Q: A loop leucine on the small subunit of a bacterial carbon-monoxide dehydrogenase has a minibinder's isoleucines clustered around it. How do swaps in that binder change its fit?

The target sequence is MEISMIVNGEKRTVRAAPHQRLLDVLRQDLGLTGTKEGCGKGECGACTVIMNGKPVASCLVLAPQAEGAEIETVENLTADDGTLHPLQESFIEKGAVQCGFCIPGILMTAKNLLKTDDNPGREQIRRALAGNICRCTGYQKIIDAVEAAADKIKRGEADL

The starting binder is PSFAELVEYIYNKYIKNKKFIYYKEDDISEEGYEMAYNLIRAIRRYFLGIEDEESYEFLLKLLQ

The predicted pose of the binder on its target:
């Protein structure tokens, strides 16, 4: 079946099998491999993308359910000129990246959080990330990185 | 109904109508989340050639 979406600001049309997940379309048909599959059951959050302005587990969205949707993936964080997103900068600066498998989903969740709350407290950050399991970190550095990114944006040092 | 007839009906009723999409920010219960997972799992297993009784019974209950 033919599915049309806006992915990272570009209109994309793909012919998808009836059982193909949004995760499969992004990785296999569009070559956007930054979105990872962890559990495949929506429990770990590794597959988190933004769909229609809200975070969603792409492994639990079948392709027809994404018809006409706007999709944002981790590839969209870096500006066209190569400028890193404040979240990407802060994750590097705080050493919040270990194996990197969980990070794309965490970045998507964090970007959405900062869009809705420009000064989140640490508990709010923990609550937002509860659906994103990271087995390589203790979350402390990730929380520090999200706080630092929020500060950069709030001070006008970077854009969201 | 046959497995194929059941899947076709459920797919048209729920998947094509964009039901059970789990947005992480919505206040969806754990039961609603598991419903979405089990629906997707049953449909995918069917199209992958796996026709098990558990998937059939789950889809059948959704007719109610």
């Amino acid at each position: 079946m033919e599915i049309s979406m806006i992915v990272n600001g570009e209109k994309r049309t793909v012919r998808a099998a009836p059982h193909q997940r949004l995760l499969d379309v992004l990785r296999q048909d569009l070559g956007l491999t930054g979105t990872k599959e962890g559990c495949g059951k929506g429990e770990c959050g590794a597959c988190t993308v933004i769909m229609n302005g809200k975070p969603v587990a792409s492994c639990l969205v079948l392709a027809p359910q994404a018809e006409g949707a706007e999709i944002e993936t981790v590839e969209n964080l870096t500006a066209d000129d190569g400028t890193l997103h404040p979240l990407q900068e802060s994750f590097i600066e705080k050493g919040a990246v270990q194996c990197g498998f969980c990070i794309p989903g965490i970045l998507m969740t964090a970007k959405n959080l900062l869009k809705t709350d420009d000064n989140p407290g640490r508990e709010q950050i923990r609550r937002a990330l509860a659906g994103n399991i990271c087995r390589c970190t203790g979350y402390q550095k990730i929380i520090d990185a999200v706080e630092a990114a929020a500060d950069k944006i709030k001070r006008g040092e970077a854009d969201l | 109904p046959s497995f194929a007839e059941l899947v076709e009906y459920i797919y048209n009723k729920y998947i094509k109508n964009k039901k059970f999409i789990y947005y992480k920010e919505d206040d969806i219960s754990e039961e609603g989340y598991e419903m979405a997972y089990n629906l997707i799992r049953a449909i995918r297993r069917y199209f992958l050639g796996i026709e098990d009784e558990e998937s059939y019974e789950f889809l059948l209950k959704l007719l109610q």

A: That leucine is the target's L62. The binder's first two helices cover it and its surroundings, while the loop between them runs along the target strand containing K54 and P55. All structures here are computed, as is every verdict on whether a swap helps, hurts or leaves binding alone. Each variant is compared with the template, the best design up to that point.

Q: What does K24P do in the binder's loop?

A: Predicted affinity increases, so this becomes the template. The lysine lies against target T48, P55 and V56 and hydrogen bonds to the backbones of P55 and G131, whereas proline only grazes P55 and V56. Contacts do not explain the gain, though proline may stiffen the loop in a useful shape.

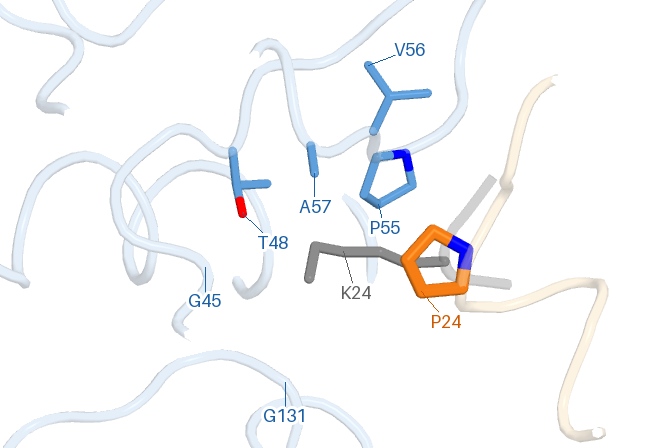
K24P is shown near G45, T48, P55, V56, A57 and G131, with the old side chain gray, the new one orange and target residues blue. Throughout, dashed lines are the polar contacts of just the one model drawn; some don't hold up in repeat predictions, and the text doesn't count them.

Q: And I21V, in the same loop?

A: It is predicted to weaken binding greatly. Isoleucine rests on target M51 and Q65, and with valine no reliable binding arrangement emerges. Being one carbon shorter, valine probably cannot fill that space.

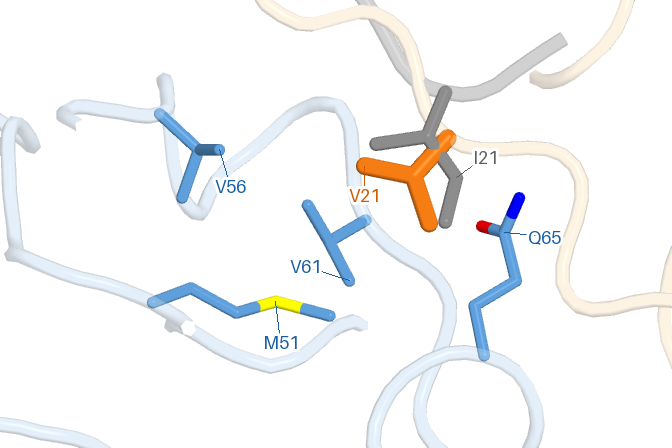
I21V is shown with target M51, V56, V61 and Q65.

Q: How about I15R+Y37F?

A: The pair is predicted to be very damaging and leaves the binder's placement uncertain. I15, in the first helix, contacts target L62, P64 and Q65; Y37, in the second, leans on K41. Putting a charge on a largely nonpolar patch may be costly, but the lost hydroxyl could also matter.

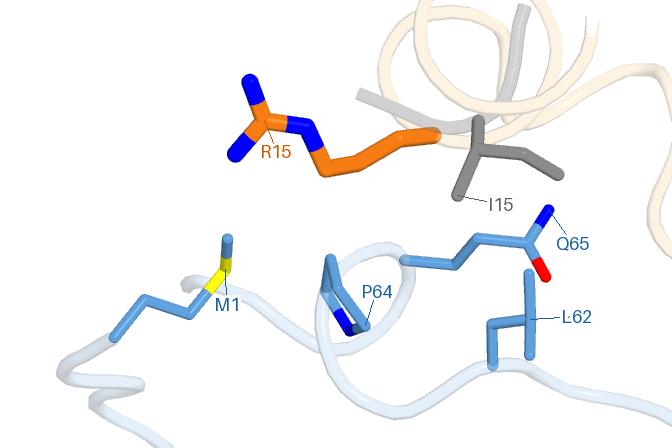
I15R is shown with target M1, L62, P64 and Q65.

Q: What about E31D+Y33F in the second helix?

A: Predicted affinity decreases. Neither acid at 31 keeps hold of the target. Y33 touches target G42 and L60 and hydrogen bonds to the K41 backbone; phenylalanine adds packing on K41 and E43 but cannot form that bond. This may explain the drop, although aspartate also suits helices less well than glutamate.

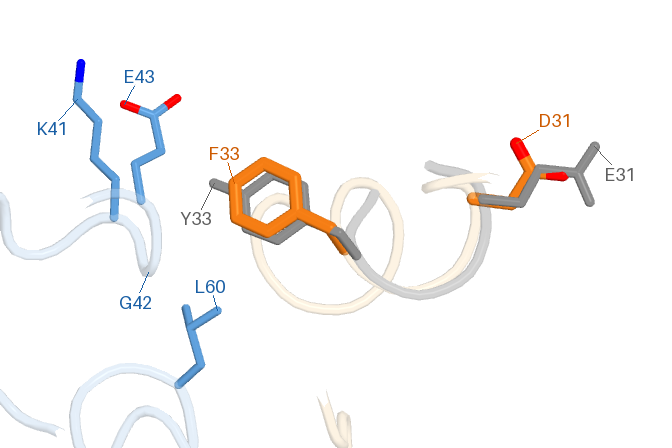
Y33F and E31D are shown with target K41, G42, E43 and L60.

Q: What follows from Y23R+I40L?

A: They are predicted to destabilize the complex severely, and no dependable docking remains. The loop's Y23 covers target M51, K54 and V56, while I40 in the second helix meets L60 and L62. Arginine could repel K54, or leucine's different branching could fit poorly.

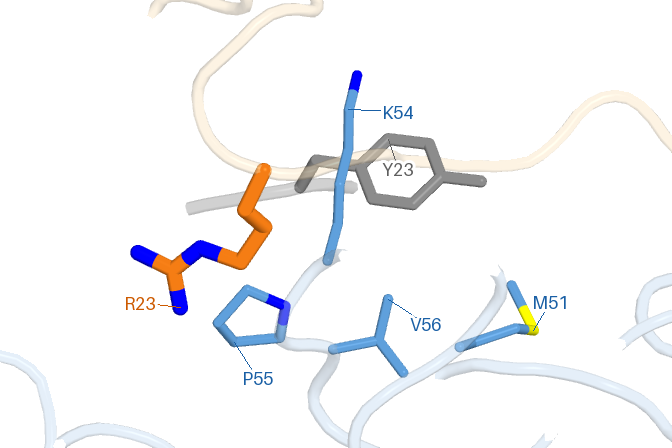
Y23R is shown with target M51, K54, P55 and V56, the variant laid onto the earlier design's pose.

Q: And I28Y+I40V?

A: This variant is predicted to strengthen binding and takes over as template. Valine retains isoleucine's contacts with target L60 and L62, and loop position 28 has no consistent partner before or after. Elsewhere, binder Y11 gains target M1 and binder R44 loses L62. Neither swap can be credited alone.

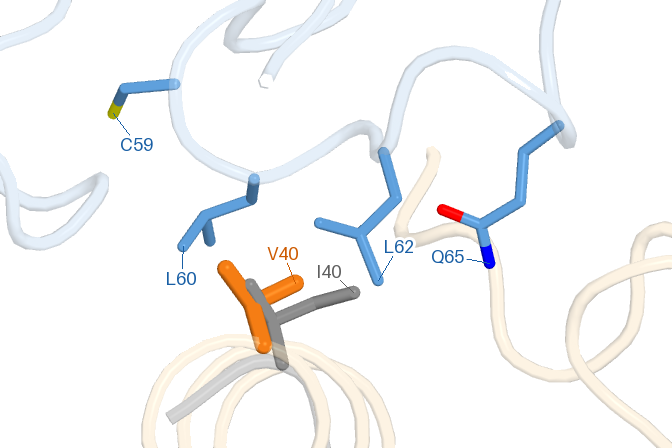
I40V is shown with target C59, L60, L62 and Q65.

Q: How does E25D+Y33F fare?

A: It is predicted to weaken binding. The loop's E25 lies on target P55 and hydrogen bonds to N112, but the shorter aspartate merely brushes P55. Phenylalanine again trades the K41 backbone bond for extra packing. Either lost bond could contribute.

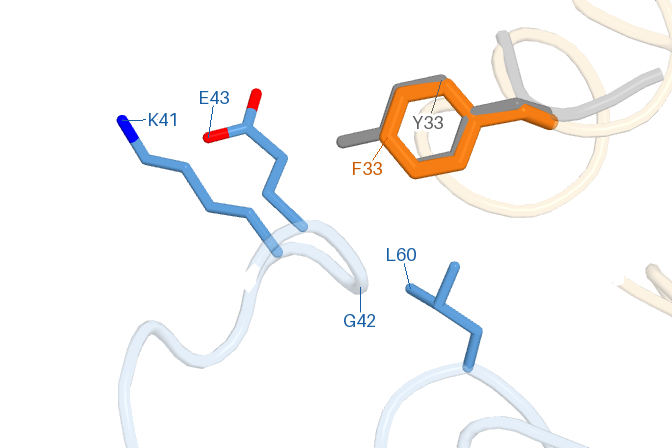
Y33F is shown with target K41, G42, E43 and L60.

Q: What happens with Y11L+Y33H?

A: The pair is predicted to be tolerated, with no clear gain, so the template stays. Y11, in the first helix, contacts target M1, P18 and P64 and hydrogen bonds to the P18 backbone; leucine keeps only the P18 packing. Histidine loses L60 but preserves G42 and the K41 bond. New contacts, binder K16 with target M1 and binder I43 with target H19, may offset the losses.

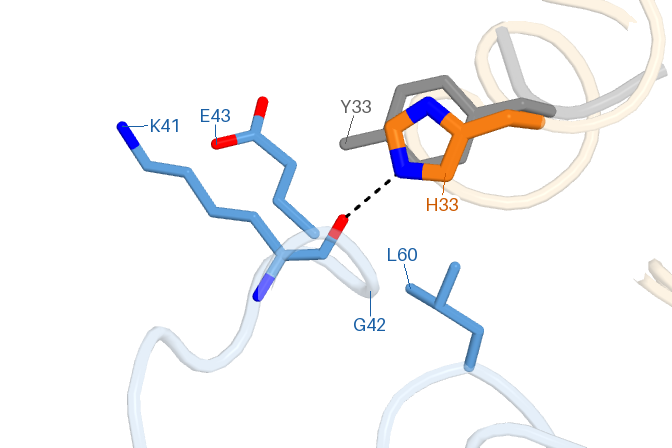
Y33H is shown with target K41, G42, E43 and L60.

Q: And D26E+M35Y?

A: Together they are predicted to stabilize the complex, and both enter the template. The longer acid at loop position 26 keeps the salt bridge to target K54, while neither residue at 35, in the second helix, steadily touches the target. Binder Y22 now reaches target A57 and L60, and P24 settles on V56, although Y33 loses its K41 bond, I15 leaves P64 and Y23 leaves M51. A reseated loop may account for the gain.

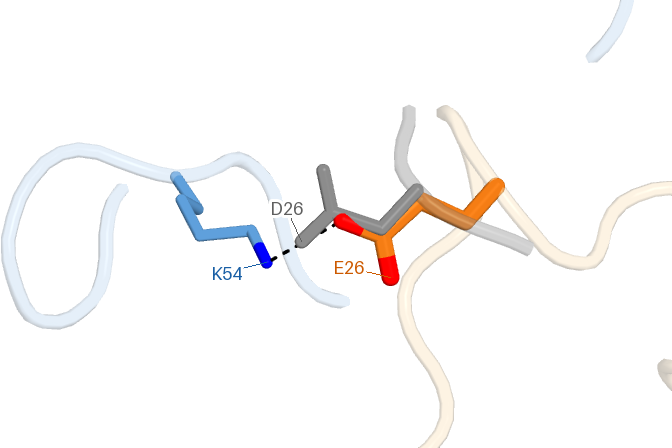
D26E is shown with target K54.

Q: What is the effect of Y11V+Y37E?

A: Predicted affinity decreases sharply. Valine holds only target P18, giving up M1, P64 and the backbone bond. Glutamate keeps L60 but loses the K41 contact, forming no salt bridge despite the opposite charges. Y22's new contacts also vanish. The ring at 37 may suit the lysine's hydrocarbon stem better than an acid does.

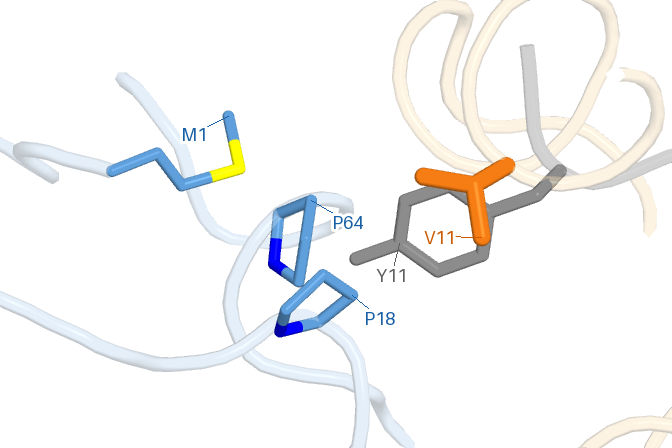
Y11V is shown with target M1, P18 and P64.

Q: And Y11M+Y28L?

A: The combination is predicted to be highly damaging. Methionine likewise retains only P18. In the current template, Y28 packs against target E43, A130 and G131 and hydrogen bonds to the E43 backbone, and leucine keeps none of this. Since an earlier variant loses similar contacts at 11 without predicted harm, Y28L is the likelier cause, though it is not isolated.

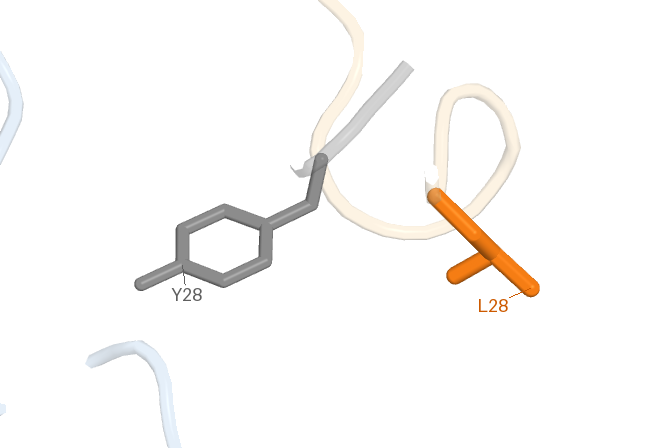
Y28L is shown with the old binder laid onto the new pose, with no target residue close enough to draw.

Q: What does Y11D+Y33R give?

A: A large decrease in predicted affinity. Aspartate loses all of Y11's steady contacts. Arginine keeps the packing on target G42 and E43 and adds both an E43 salt bridge and a K41 backbone bond. Those apparently fail to compensate, perhaps because a small acid sits badly beside the target's prolines.

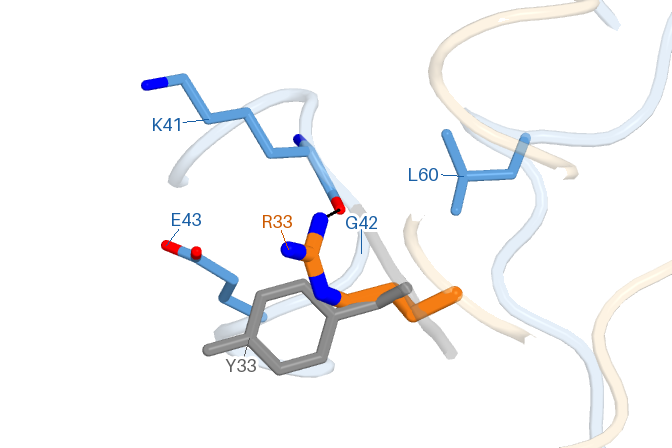
Y33R is shown with target K41, G42, E43 and L60.

Q: How about I21V+F47Y?

A: This is predicted to destabilize the complex markedly. Valine still meets target Q65 but no longer M51. At 47, in the second helix, tyrosine lies on P18 and H19 just as phenylalanine does. The earlier result for I21V alone suggests it could explain the loss.

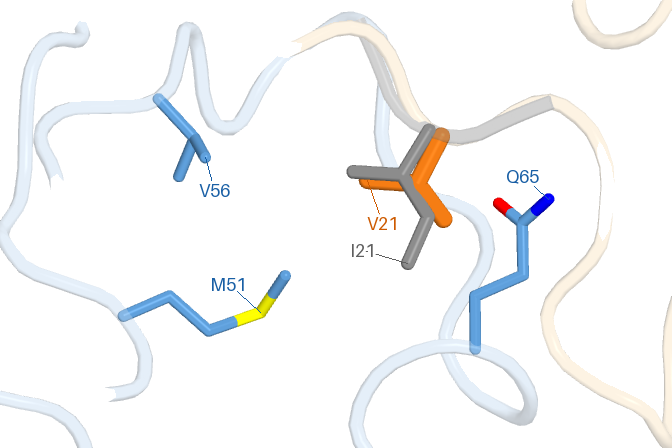
I21V is shown with target M51, V56 and Q65.

Q: And Y33L by itself?

A: Binding is predicted to weaken greatly. Tyrosine touches target G42 and E43, leucine only G42, and the binder's Y22 and P24 lose their packing too. A flat ring with a polar group may fit this glycine-rich target loop better than a branched hydrocarbon.

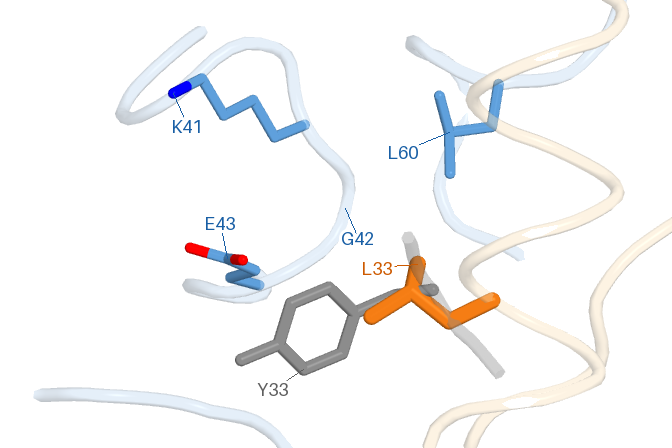
Y33L is shown with target K41, G42, E43 and L60.

Q: What about I10T in the first helix?

A: It is predicted to be damaging. Neither residue makes lasting contact with the target, yet binder I15 shifts from Q65 to P64, and Y22 leaves A57 and L60. The effect is presumably indirect, with the polar threonine perhaps loosening the binder's own packing.

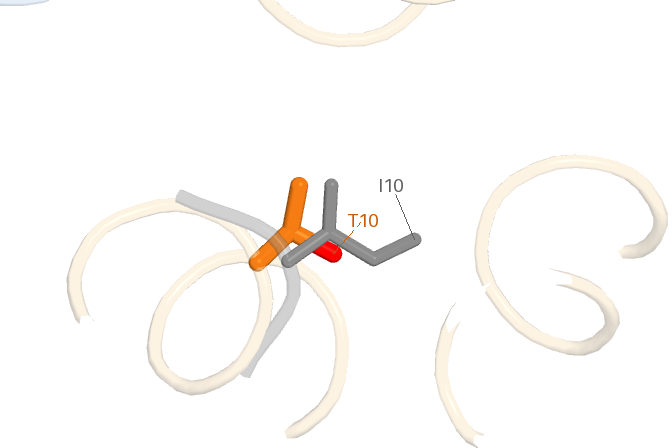
I10T is shown with no target residue close enough to draw.

Q: And Y23N?

A: Predicted affinity decreases steeply. Tyrosine spans target K54 and V56, while the asparagine variant has no trustworthy position on the target. A small amide probably cannot replace the ring's broad surface, which would also fit the earlier arginine result.

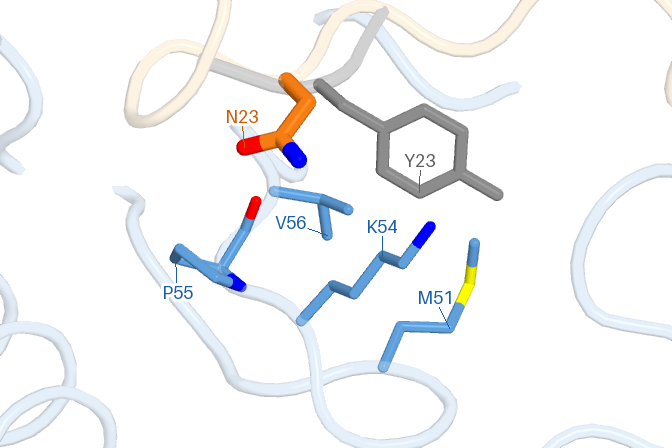
Y23N is shown with target M51, K54, P55 and V56.

Q: What does V7G+L63A do?

A: The pair is predicted to be advantageous and becomes the template. These positions, in the binder's first and third helices, have no steady target contact before or after. The backbone of binder F20 gains a hydrogen bond to target Q65, while Y11 lets go of M1 and P18. The binder may settle differently, but the contacts give no clear reason for the gain.

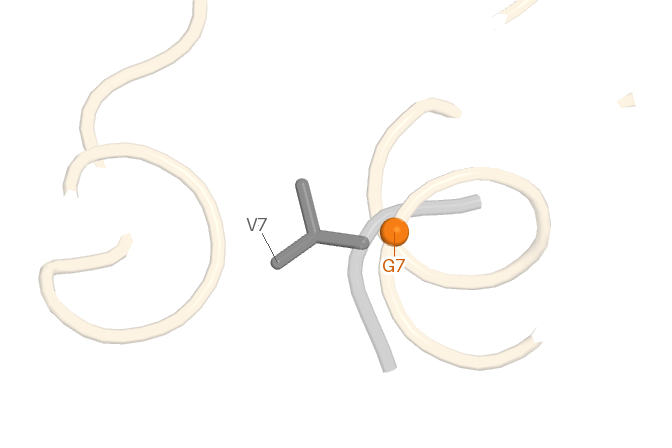
V7G is shown with no target residue close enough to draw.

Q: Which design comes out best overall?

A: That one, carrying V7G+K24P+D26E+I28Y+M35Y+I40V+L63A. Its interface is modelled with confidence, and its predicted affinity is far above the starting binder's.

Its sequence is PSFAELGEYIYNKYIKNKKFIYYPEEDYSEEGYEYAYNLVRAIRRYFLGIEDEESYEFLLKLAQ

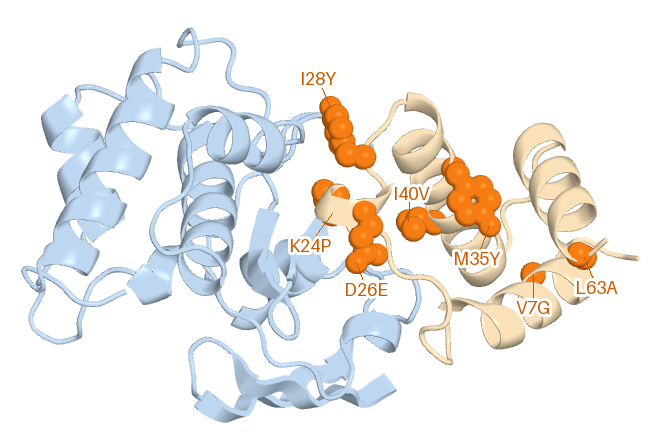
The final complex is shown with the target pale blue, the binder pale orange and side chains that differ from the start as orange spheres.

Q: So what does this target want from a binder?

A: The predictions favor a well-seated loop along the target's strand. The clearest evidence comes from single swaps, which support isoleucine at binder position 21 against target M51, tyrosine at 23 over K54 and V56, and proline at 24. Paired swaps, less conclusive, support glutamate at 25, an acid at 26 facing K54, and tyrosine at 28 beside E43, A130 and G131.

On the helices, they favor a polar ring at 33, tyrosine or possibly histidine, near target G42. The best design also keeps I15 against target Q65, Y37 against K41 and L60, and the nonpolar V40 and I43 on L62. Its R44, F47 and L48 cover the region around target P18 and H19, though no swap isolates their worth. Position 11 appears to accept leucine as well as tyrosine, and I10 seems to matter from outside the interface.

The predictions argue against shrinking 21 or 23, putting leucine at 33 or threonine at 10, and, more tentatively, replacing nonpolar or aromatic contacts with charges. Even a new salt bridge does not guarantee higher predicted affinity.